Engineer: The target is a bacterial creatininase family protein.

Target sequence: MNIKEMNWQQVEDYLRNEDRAILPLGCTEQHAYLSLNTDAILAEKLAQDCASDLNIAVFPVVNYGVTPAFSAYPGTISLRVETLVNIIRDILDGLKKSGFKRIIILNGHGGNSAARMFVQEWLMDNPSMKVKWHDWWEAPKVWQKVEEIDPDANHASWMENFPWTRIANLNLPKVKKEMLNSKIPDQISPKEVREYLGDGSYGGAYYKDDSLMAELWQIAIEEARALLTDNWDK

Starting minibinder: FFFLFSGYDPGMSDEELEAFFEEKLRAFIQSFKGKLDAAEAYHQAKQQLELFFAANPELTAKQEKVGYRIARKEALKI

Here is the predicted structure of the unmutated complex.
Amino acid sequence: MNIKEMNWQQVEDYLRNEDRAILPLGCTEQHAYLSLNTDAILAEKLAQDCASDLNIAVFPVVNYGVTPAFSAYPGTISLRVETLVNIIRDILDGLKKSGFKRIIILNGHGGNSAARMFVQEWLMDNPSMKVKWHDWWEAPKVWQKVEEIDPDANHASWMENFPWTRIANLNLPKVKKEMLNSKIPDQISPKEVREYLGDGSYGGAYYKDDSLMAELWQIAIEEARALLTDNWDK
Amino acid sequence: FFFLFSGYDPGMSDEELEAFFEEKLRAFIQSFKGKLDAAEAYHQAKQQLELFFAANPELTAKQEKVGYRIARKEALKI
Repeated sequence: MNIKEMNWQQVEDYLRNEDRAILPLGCTEQHAYLSLNTDAILAEKLAQDCASDLNIAVFPVVNYGVTPAFSAYPGTISLRVETLVNIIRDILDGLKKSGFKRIIILNGHGGNSAARMFVQEWLMDNPSMKVKWHDWWEAPKVWQKVEEIDPDANHASWMENFPWTRIANLNLPKVKKEMLNSKIPDQISPKEVREYLGDGSYGGAYYKDDSLMAELWQIAIEEARALLTDNWDK
Repeated sequence: FFFLFSGYDPGMSDEELEAFFEEKLRAFIQSFKGKLDAAEAYHQAKQQLELFFAANPELTAKQEKVGYRIARKEALKI
């Protein structure tokens, strides 16, 4: 159930018999030839798709995340770590106040990891609450399928190229980019990062057939859906 | 205070490091069998790996990927 399509009275009725909610997290950052909003588009759509048959509330995606290293690419907007933590705190406090008790944070962006550590601290102060954190793109079943399709997969590669993340009327490179085998050093400037990466891809093919991407998406749905149904009391 | 990766030696070869990760992560992740699903068990292992890598910055990106790959493999077995 999409919160963007509900009013407060419908949420009140929902909370009579259900206390689960999904909070999708994304980012606005360079993704080479893909949408600047790729992480948010993927996290929001996955949350909606995994919740649809369960009638679980999906809150609006957080469209901005922490991505300072990519700030030399126009359109990349990084939150400060403290700002993201405060956004998550305020949302979790509001969810608790409304009567939600079991929260899935469905994360689409690796740079949001600072907020993950904060959630453990928040739970220390809010023992009646349960929060699960899910980094969908690297989870075991999704990643197993990625490796079956093509193990050369990373940021802005074919594994993020779905019909809903594509930009129309672009000619994507047909030759795959050499995989990035080293970490980007923390000490280099965003300008140096752009000089190093060029188009922003970490390597791999830029696209795969939609049938393969549909198979991958179905596994992502099933893996995320299990977190909604299983092991809340363990 | 207890460390999952006790016995790590920076002088380990890549083969020794892989065997070390297999030993430690297998035991840790198997302890969640019947309690957590694969994605949840992986999440627990990922947190331990992140702490370990922060404490051992000489490890390369390739060596870190071995740790995550093994954690995923072991998580899928539960």

Every structure and effect here comes from computational prediction rather than measurement.

In the first round, how would glutamate in place of the binder's Arg26 change the interaction?

Analyst: It is predicted to leave it about the same. Neither residue makes a lasting target contact from this spot in helix 1. The starting design stays as the reference.

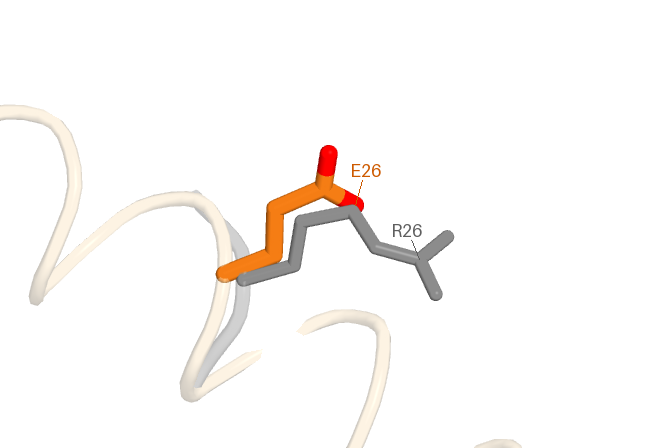
Glutamate in place of Arg26, with the old side chain gray and the new one orange; target residues, blue in close-ups, are too distant to appear. These views use one predicted model apiece and draw its polar contacts as dashes; some don't hold up in repeat predictions, and the text doesn't count them.

Engineer: What is the net effect of tryptophan in place of Tyr42, in the binder's helix 2?

Analyst: No net effect is predicted. Both rings rest against the target's Glu138 and Pro140, so either seems to fit, although a few contacts elsewhere drop out. Tyrosine stays.

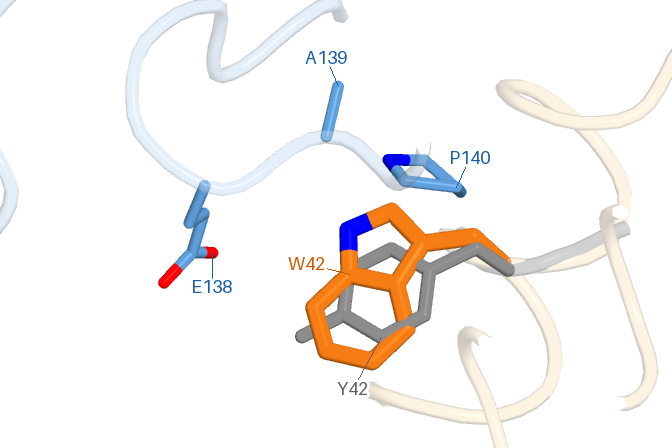
Tryptophan in place of Tyr42, beside target Glu138, Ala139 and Pro140.

Engineer: Would the binder lose grip with phenylalanine in place of its Glu50?

Analyst: Yes, its predicted grip loosens sharply. Glu50, in helix 2, forms a salt bridge with the target's Arg116. Phenylalanine has no charge to offer, but the variant cannot be placed reliably on the target, so the cause is uncertain.

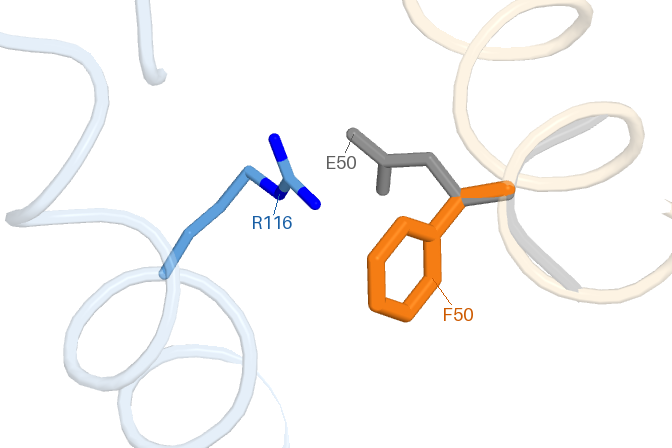
Phenylalanine in place of Glu50, overlaid on the reference pose near target Arg116.

Engineer: What affinity change is expected from asparagine in place of the binder's Lys46?

Analyst: A large predicted decrease. Lysine reaches from helix 2 to form salt bridges with the target's Asp135 and Glu138. Asparagine holds no consistent contact, probably because it is too short and lacks the charge this acidic pair favors.

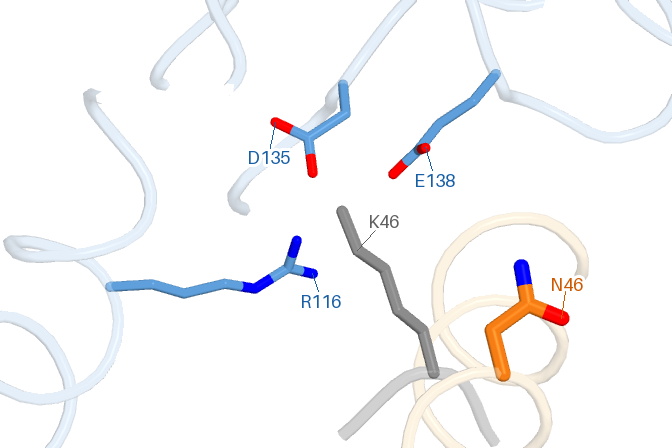
Asparagine in place of Lys46, with target Arg116, Asp135 and Glu138.

Engineer: Does a binder with arginine in place of Glu64 outperform the reference?

Analyst: No, it is predicted to underperform. Glu64, in helix 3, lies against the target's Lys183 and forms a salt bridge with it. Arginine puts two positive charges together, likely turning attraction into repulsion.

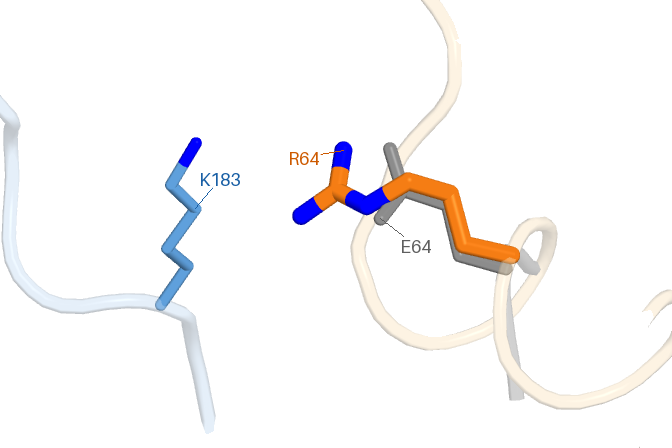
Arginine in place of Glu64, near target Lys183.

Engineer: Judge glutamine in place of the binder's Lys35: does binding drop?

Analyst: No, modelled binding holds steady. Both versions of this loop residue only graze the target's Asn231 and Lys234, so little seems to depend on the charge. The swap is not kept.

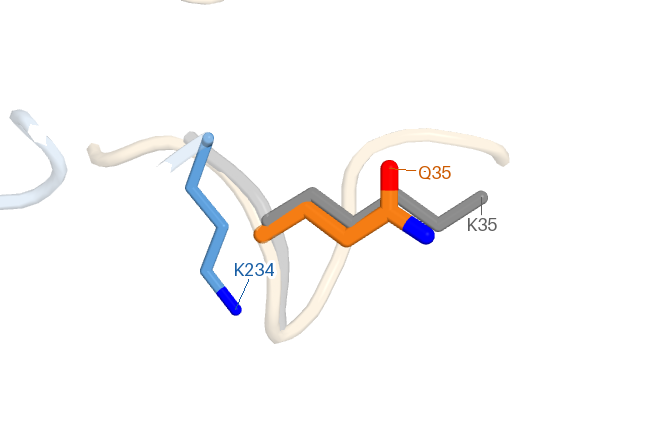
Glutamine in place of Lys35, near target Lys234.

Engineer: How would tyrosine in place of the binder's Lys46 change the interaction?

Analyst: It is predicted to weaken it greatly, and no dependable bound arrangement emerges. Tyrosine cannot form the salt bridges to the target's Asp135 and Glu138. With a small and a large neutral residue both faring badly, positive charge looks important here.

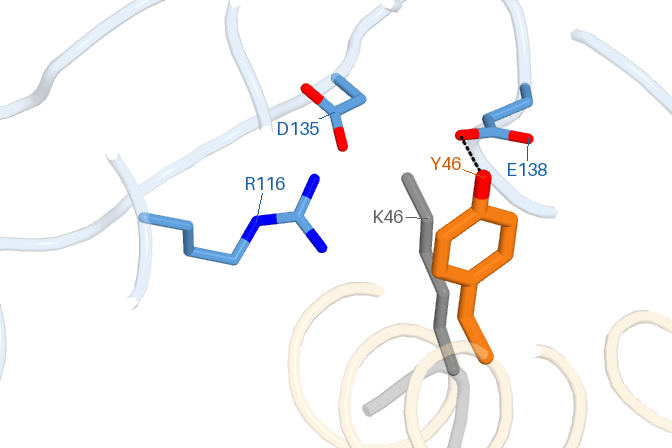
Tyrosine in place of Lys46, with target Arg116, Asp135 and Glu138.

Engineer: What is the net effect of aspartate in place of Leu76, in the binder's helix 3?

Analyst: A large net loss in predicted binding. Leucine nestles against the target's Pro140, Lys141 and Gln144. A short, charged side chain probably cannot replace that nonpolar packing, though the variant's position is too uncertain to tell.

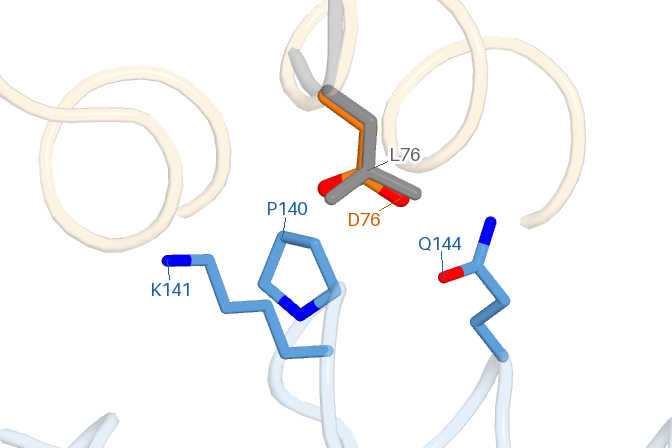
Aspartate in place of Leu76, overlaid on the reference pose beside target Pro140, Lys141 and Gln144.

Engineer: Would the binder lose grip with leucine in place of its Arg72?

Analyst: Yes, its modelled grip loosens severely, leaving no trustworthy pose. From helix 3, arginine forms a salt bridge with the target's Glu138, hydrogen-bonds to that residue's backbone, and leans on Pro140 and Trp143 of the target. Leucine can supply neither polar interaction, which may explain the loss.

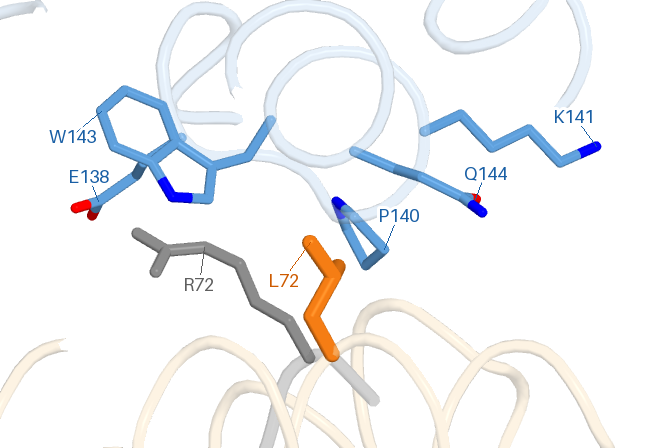
Leucine in place of Arg72, with target Glu138, Pro140 and Trp143.

Engineer: What affinity change is expected from glutamine in place of the binder's Glu64?

Analyst: A predicted decrease. Glutamine is similar in size but no longer engages the target's Lys183, and the salt bridge from binder Arg72 to target Glu138 also goes. Both swaps at position 64 suggest that its negative charge matters.

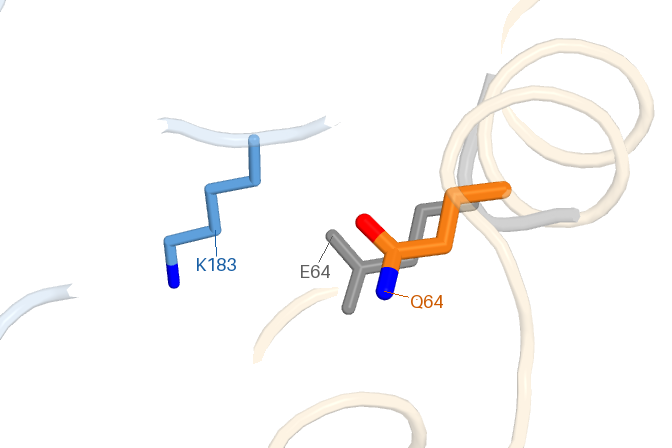
Glutamine in place of Glu64, near target Lys183.

Engineer: Does a binder with glutamine in place of His43 outperform the reference?

Analyst: Yes, it is predicted to outperform, and it becomes the reference. Histidine, in helix 2, sits against the target's Arg116 and Trp133, whereas glutamine touches and hydrogen-bonds to the target's Asp135. A flexible amide may suit this polar patch better.

New hydrogen bonds also join binder Asp37, Tyr42 and Gln47 to target Asn231, Glu138 and Gln120, respectively. The target's Arg116 is no longer close to the like charge of binder Lys46, but loses its salt bridge with binder Glu50. That bridge alone may therefore not explain the phenylalanine result.

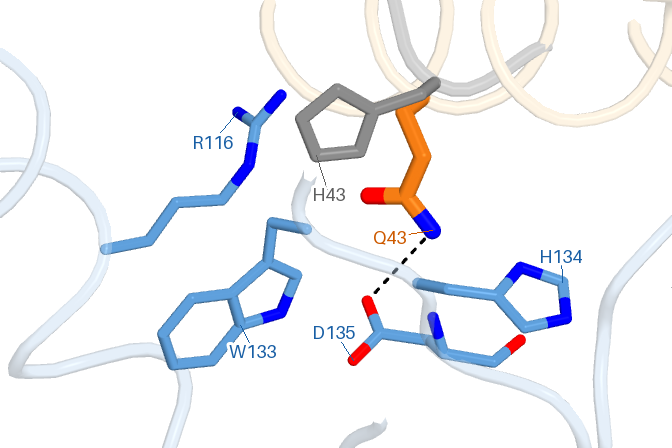
Glutamine in place of His43, with target Arg116, Trp133, His134 and Asp135.

Engineer: Judge two swaps together in the binder's helix 2, glutamate in place of Gln44 and leucine in place of Gln47: does binding drop?

Analyst: No, predicted binding climbs, and both swaps enter the reference. Position 44 only brushes the target's Arg116 before and after. Position 47 trades a hydrogen bond with target Gln120 for packing against target Met117, a natural nonpolar partner for leucine. Binder Gln43 also gains contacts with target Arg116 and Trp133, and binder Glu40 a hydrogen bond to target Asn231. Since the swaps arrive together, neither can take the credit alone.

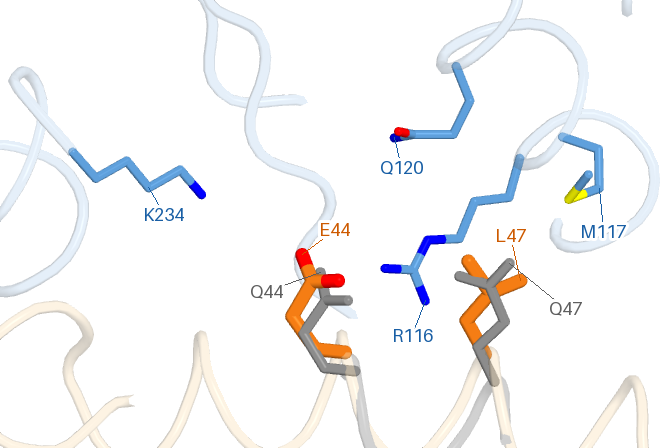
Glutamate in place of Gln44 and leucine in place of Gln47, with target Arg116, Met117, Gln120 and Lys234.

Engineer: How would asparagine in place of the binder's Asp37 change the interaction?

Analyst: It is predicted to strengthen it. This loop aspartate sits near the target's Asp230, negative beside negative. Asparagine keeps nearly the same shape and hydrogen-bonds to that residue, plausibly replacing repulsion with attraction. This variant is now the reference.

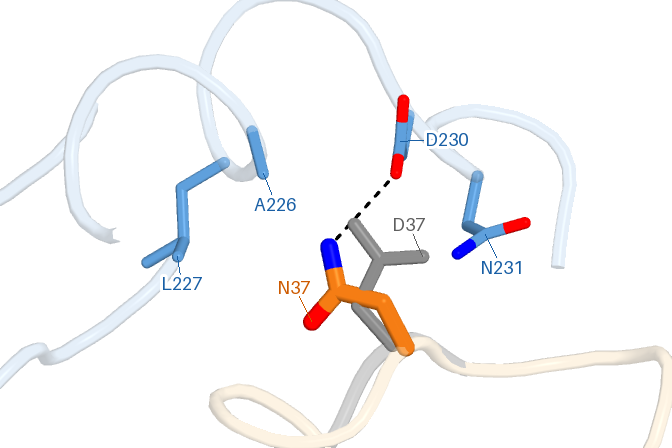
Asparagine in place of Asp37, with target Ala226, Leu227, Asp230 and Asn231.

Engineer: What is the net effect of tyrosine in place of Ala39, in the binder's helix 2?

Analyst: A large net loss in computed binding. Alanine fits against the target's Glu223. Tyrosine instead meets the target's His134 and Leu227 and hydrogen-bonds to its Trp133 backbone. Meanwhile, binder Asn37, Glu40 and Gln43 lose polar links to target Asp230, Lys132 and Arg116, respectively. The bulky ring seems to gain its contacts at its neighbors' expense.

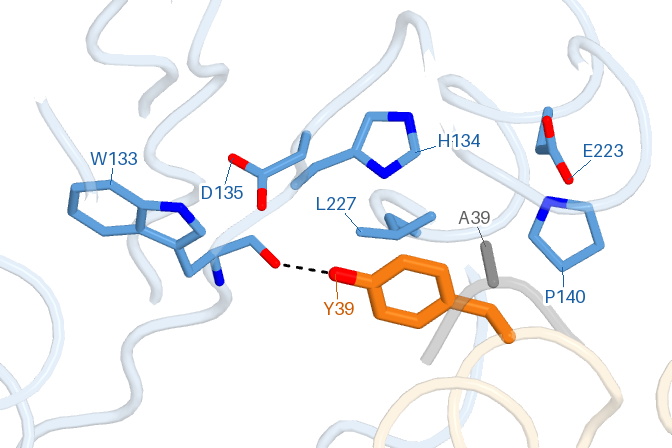
Tyrosine in place of Ala39, with target Trp133, His134, Glu223 and Leu227.

Engineer: Would the binder lose grip with serine in place of its Lys35 and aspartate in place of its Glu40?

Analyst: Yes, its predicted grip loosens greatly. In the loop, Lys35 now rests on the target's Lys234, which serine scarcely reaches. In helix 2, aspartate keeps the salt bridge to target Lys132 and touches target Leu227, but lacks glutamate's hydrogen bond to target Asn231. Binder Asn37 also loses its bond to target Asp230. Shorter reach may be to blame, but the two swaps cannot be separated.

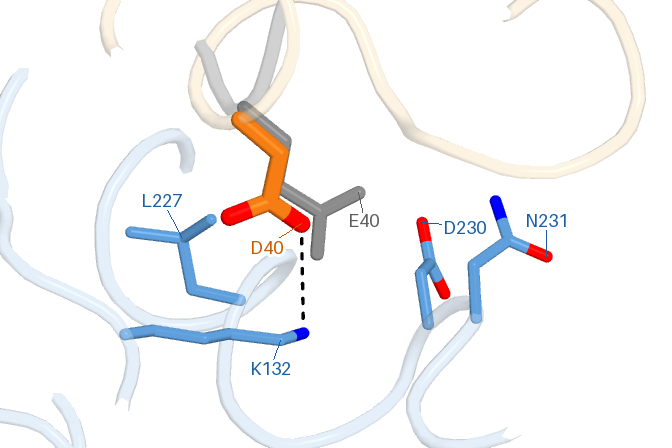
Aspartate in place of Glu40, with target Lys132, Leu227, Asp230 and Asn231.

Engineer: What affinity change is expected from valine in place of the binder's Leu47?

Analyst: None to speak of is predicted. Valine lies against the target's Arg116 instead of its Met117, and a backbone hydrogen bond between binder Gln43 and target Arg116 disappears. The methionine contact thus looks dispensable. The reference keeps leucine.

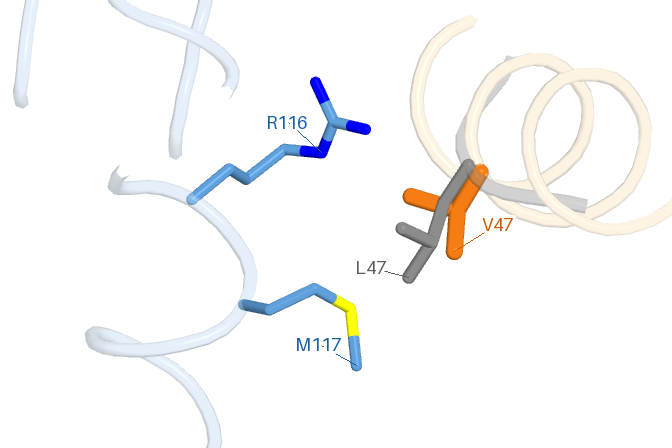
Valine in place of Leu47, with target Arg116 and Met117.

Engineer: Which design is best overall?

Analyst: The one with asparagine in place of Asp37, glutamine in place of His43, glutamate in place of Gln44 and leucine in place of Gln47. Its predicted binding is far better than the starting design's, and its interface is modelled with confidence.

Final sequence: FFFLFSGYDPGMSDEELEAFFEEKLRAFIQSFKGKLNAAEAYQEAKLQLELFFAANPELTAKQEKVGYRIARKEALKI

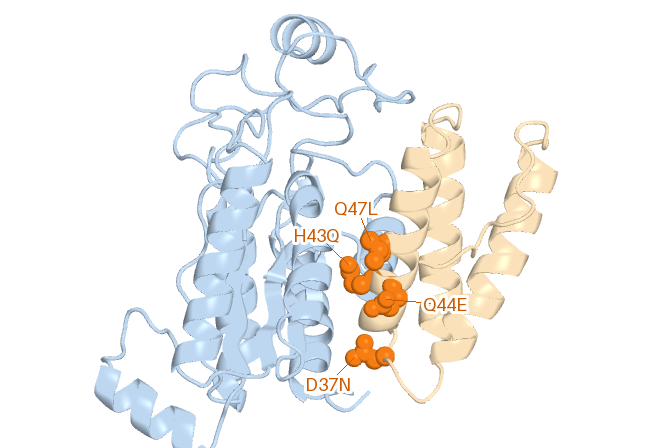
The whole final complex, with the target pale blue, the binder pale orange and the side chains that differ from the start as orange spheres.

Engineer: What does this target want from a binder?

Analyst: The predictions favor matched charges along the binder's helices 2 and 3. Positive Lys46 faces the target's Asp135 and Glu138, with binder Arg72 also engaging the latter. The binder's negative Glu40 and Glu64 meet the target's Lys132 and Lys183, respectively. Neutral amides suit binder positions 37 and 43, where they hydrogen-bond to target Asp230 and Arg116.

For packing, the predictions favor a small residue at binder position 39 and leucine at 76, while accepting tyrosine or tryptophan at 42 and leucine or valine at 47. They argue against placing like charges together, removing the charge at 46, 64 or 72, putting a bulky ring at 39 or 50 or an acid at 76, and shortening 35 and 40 together.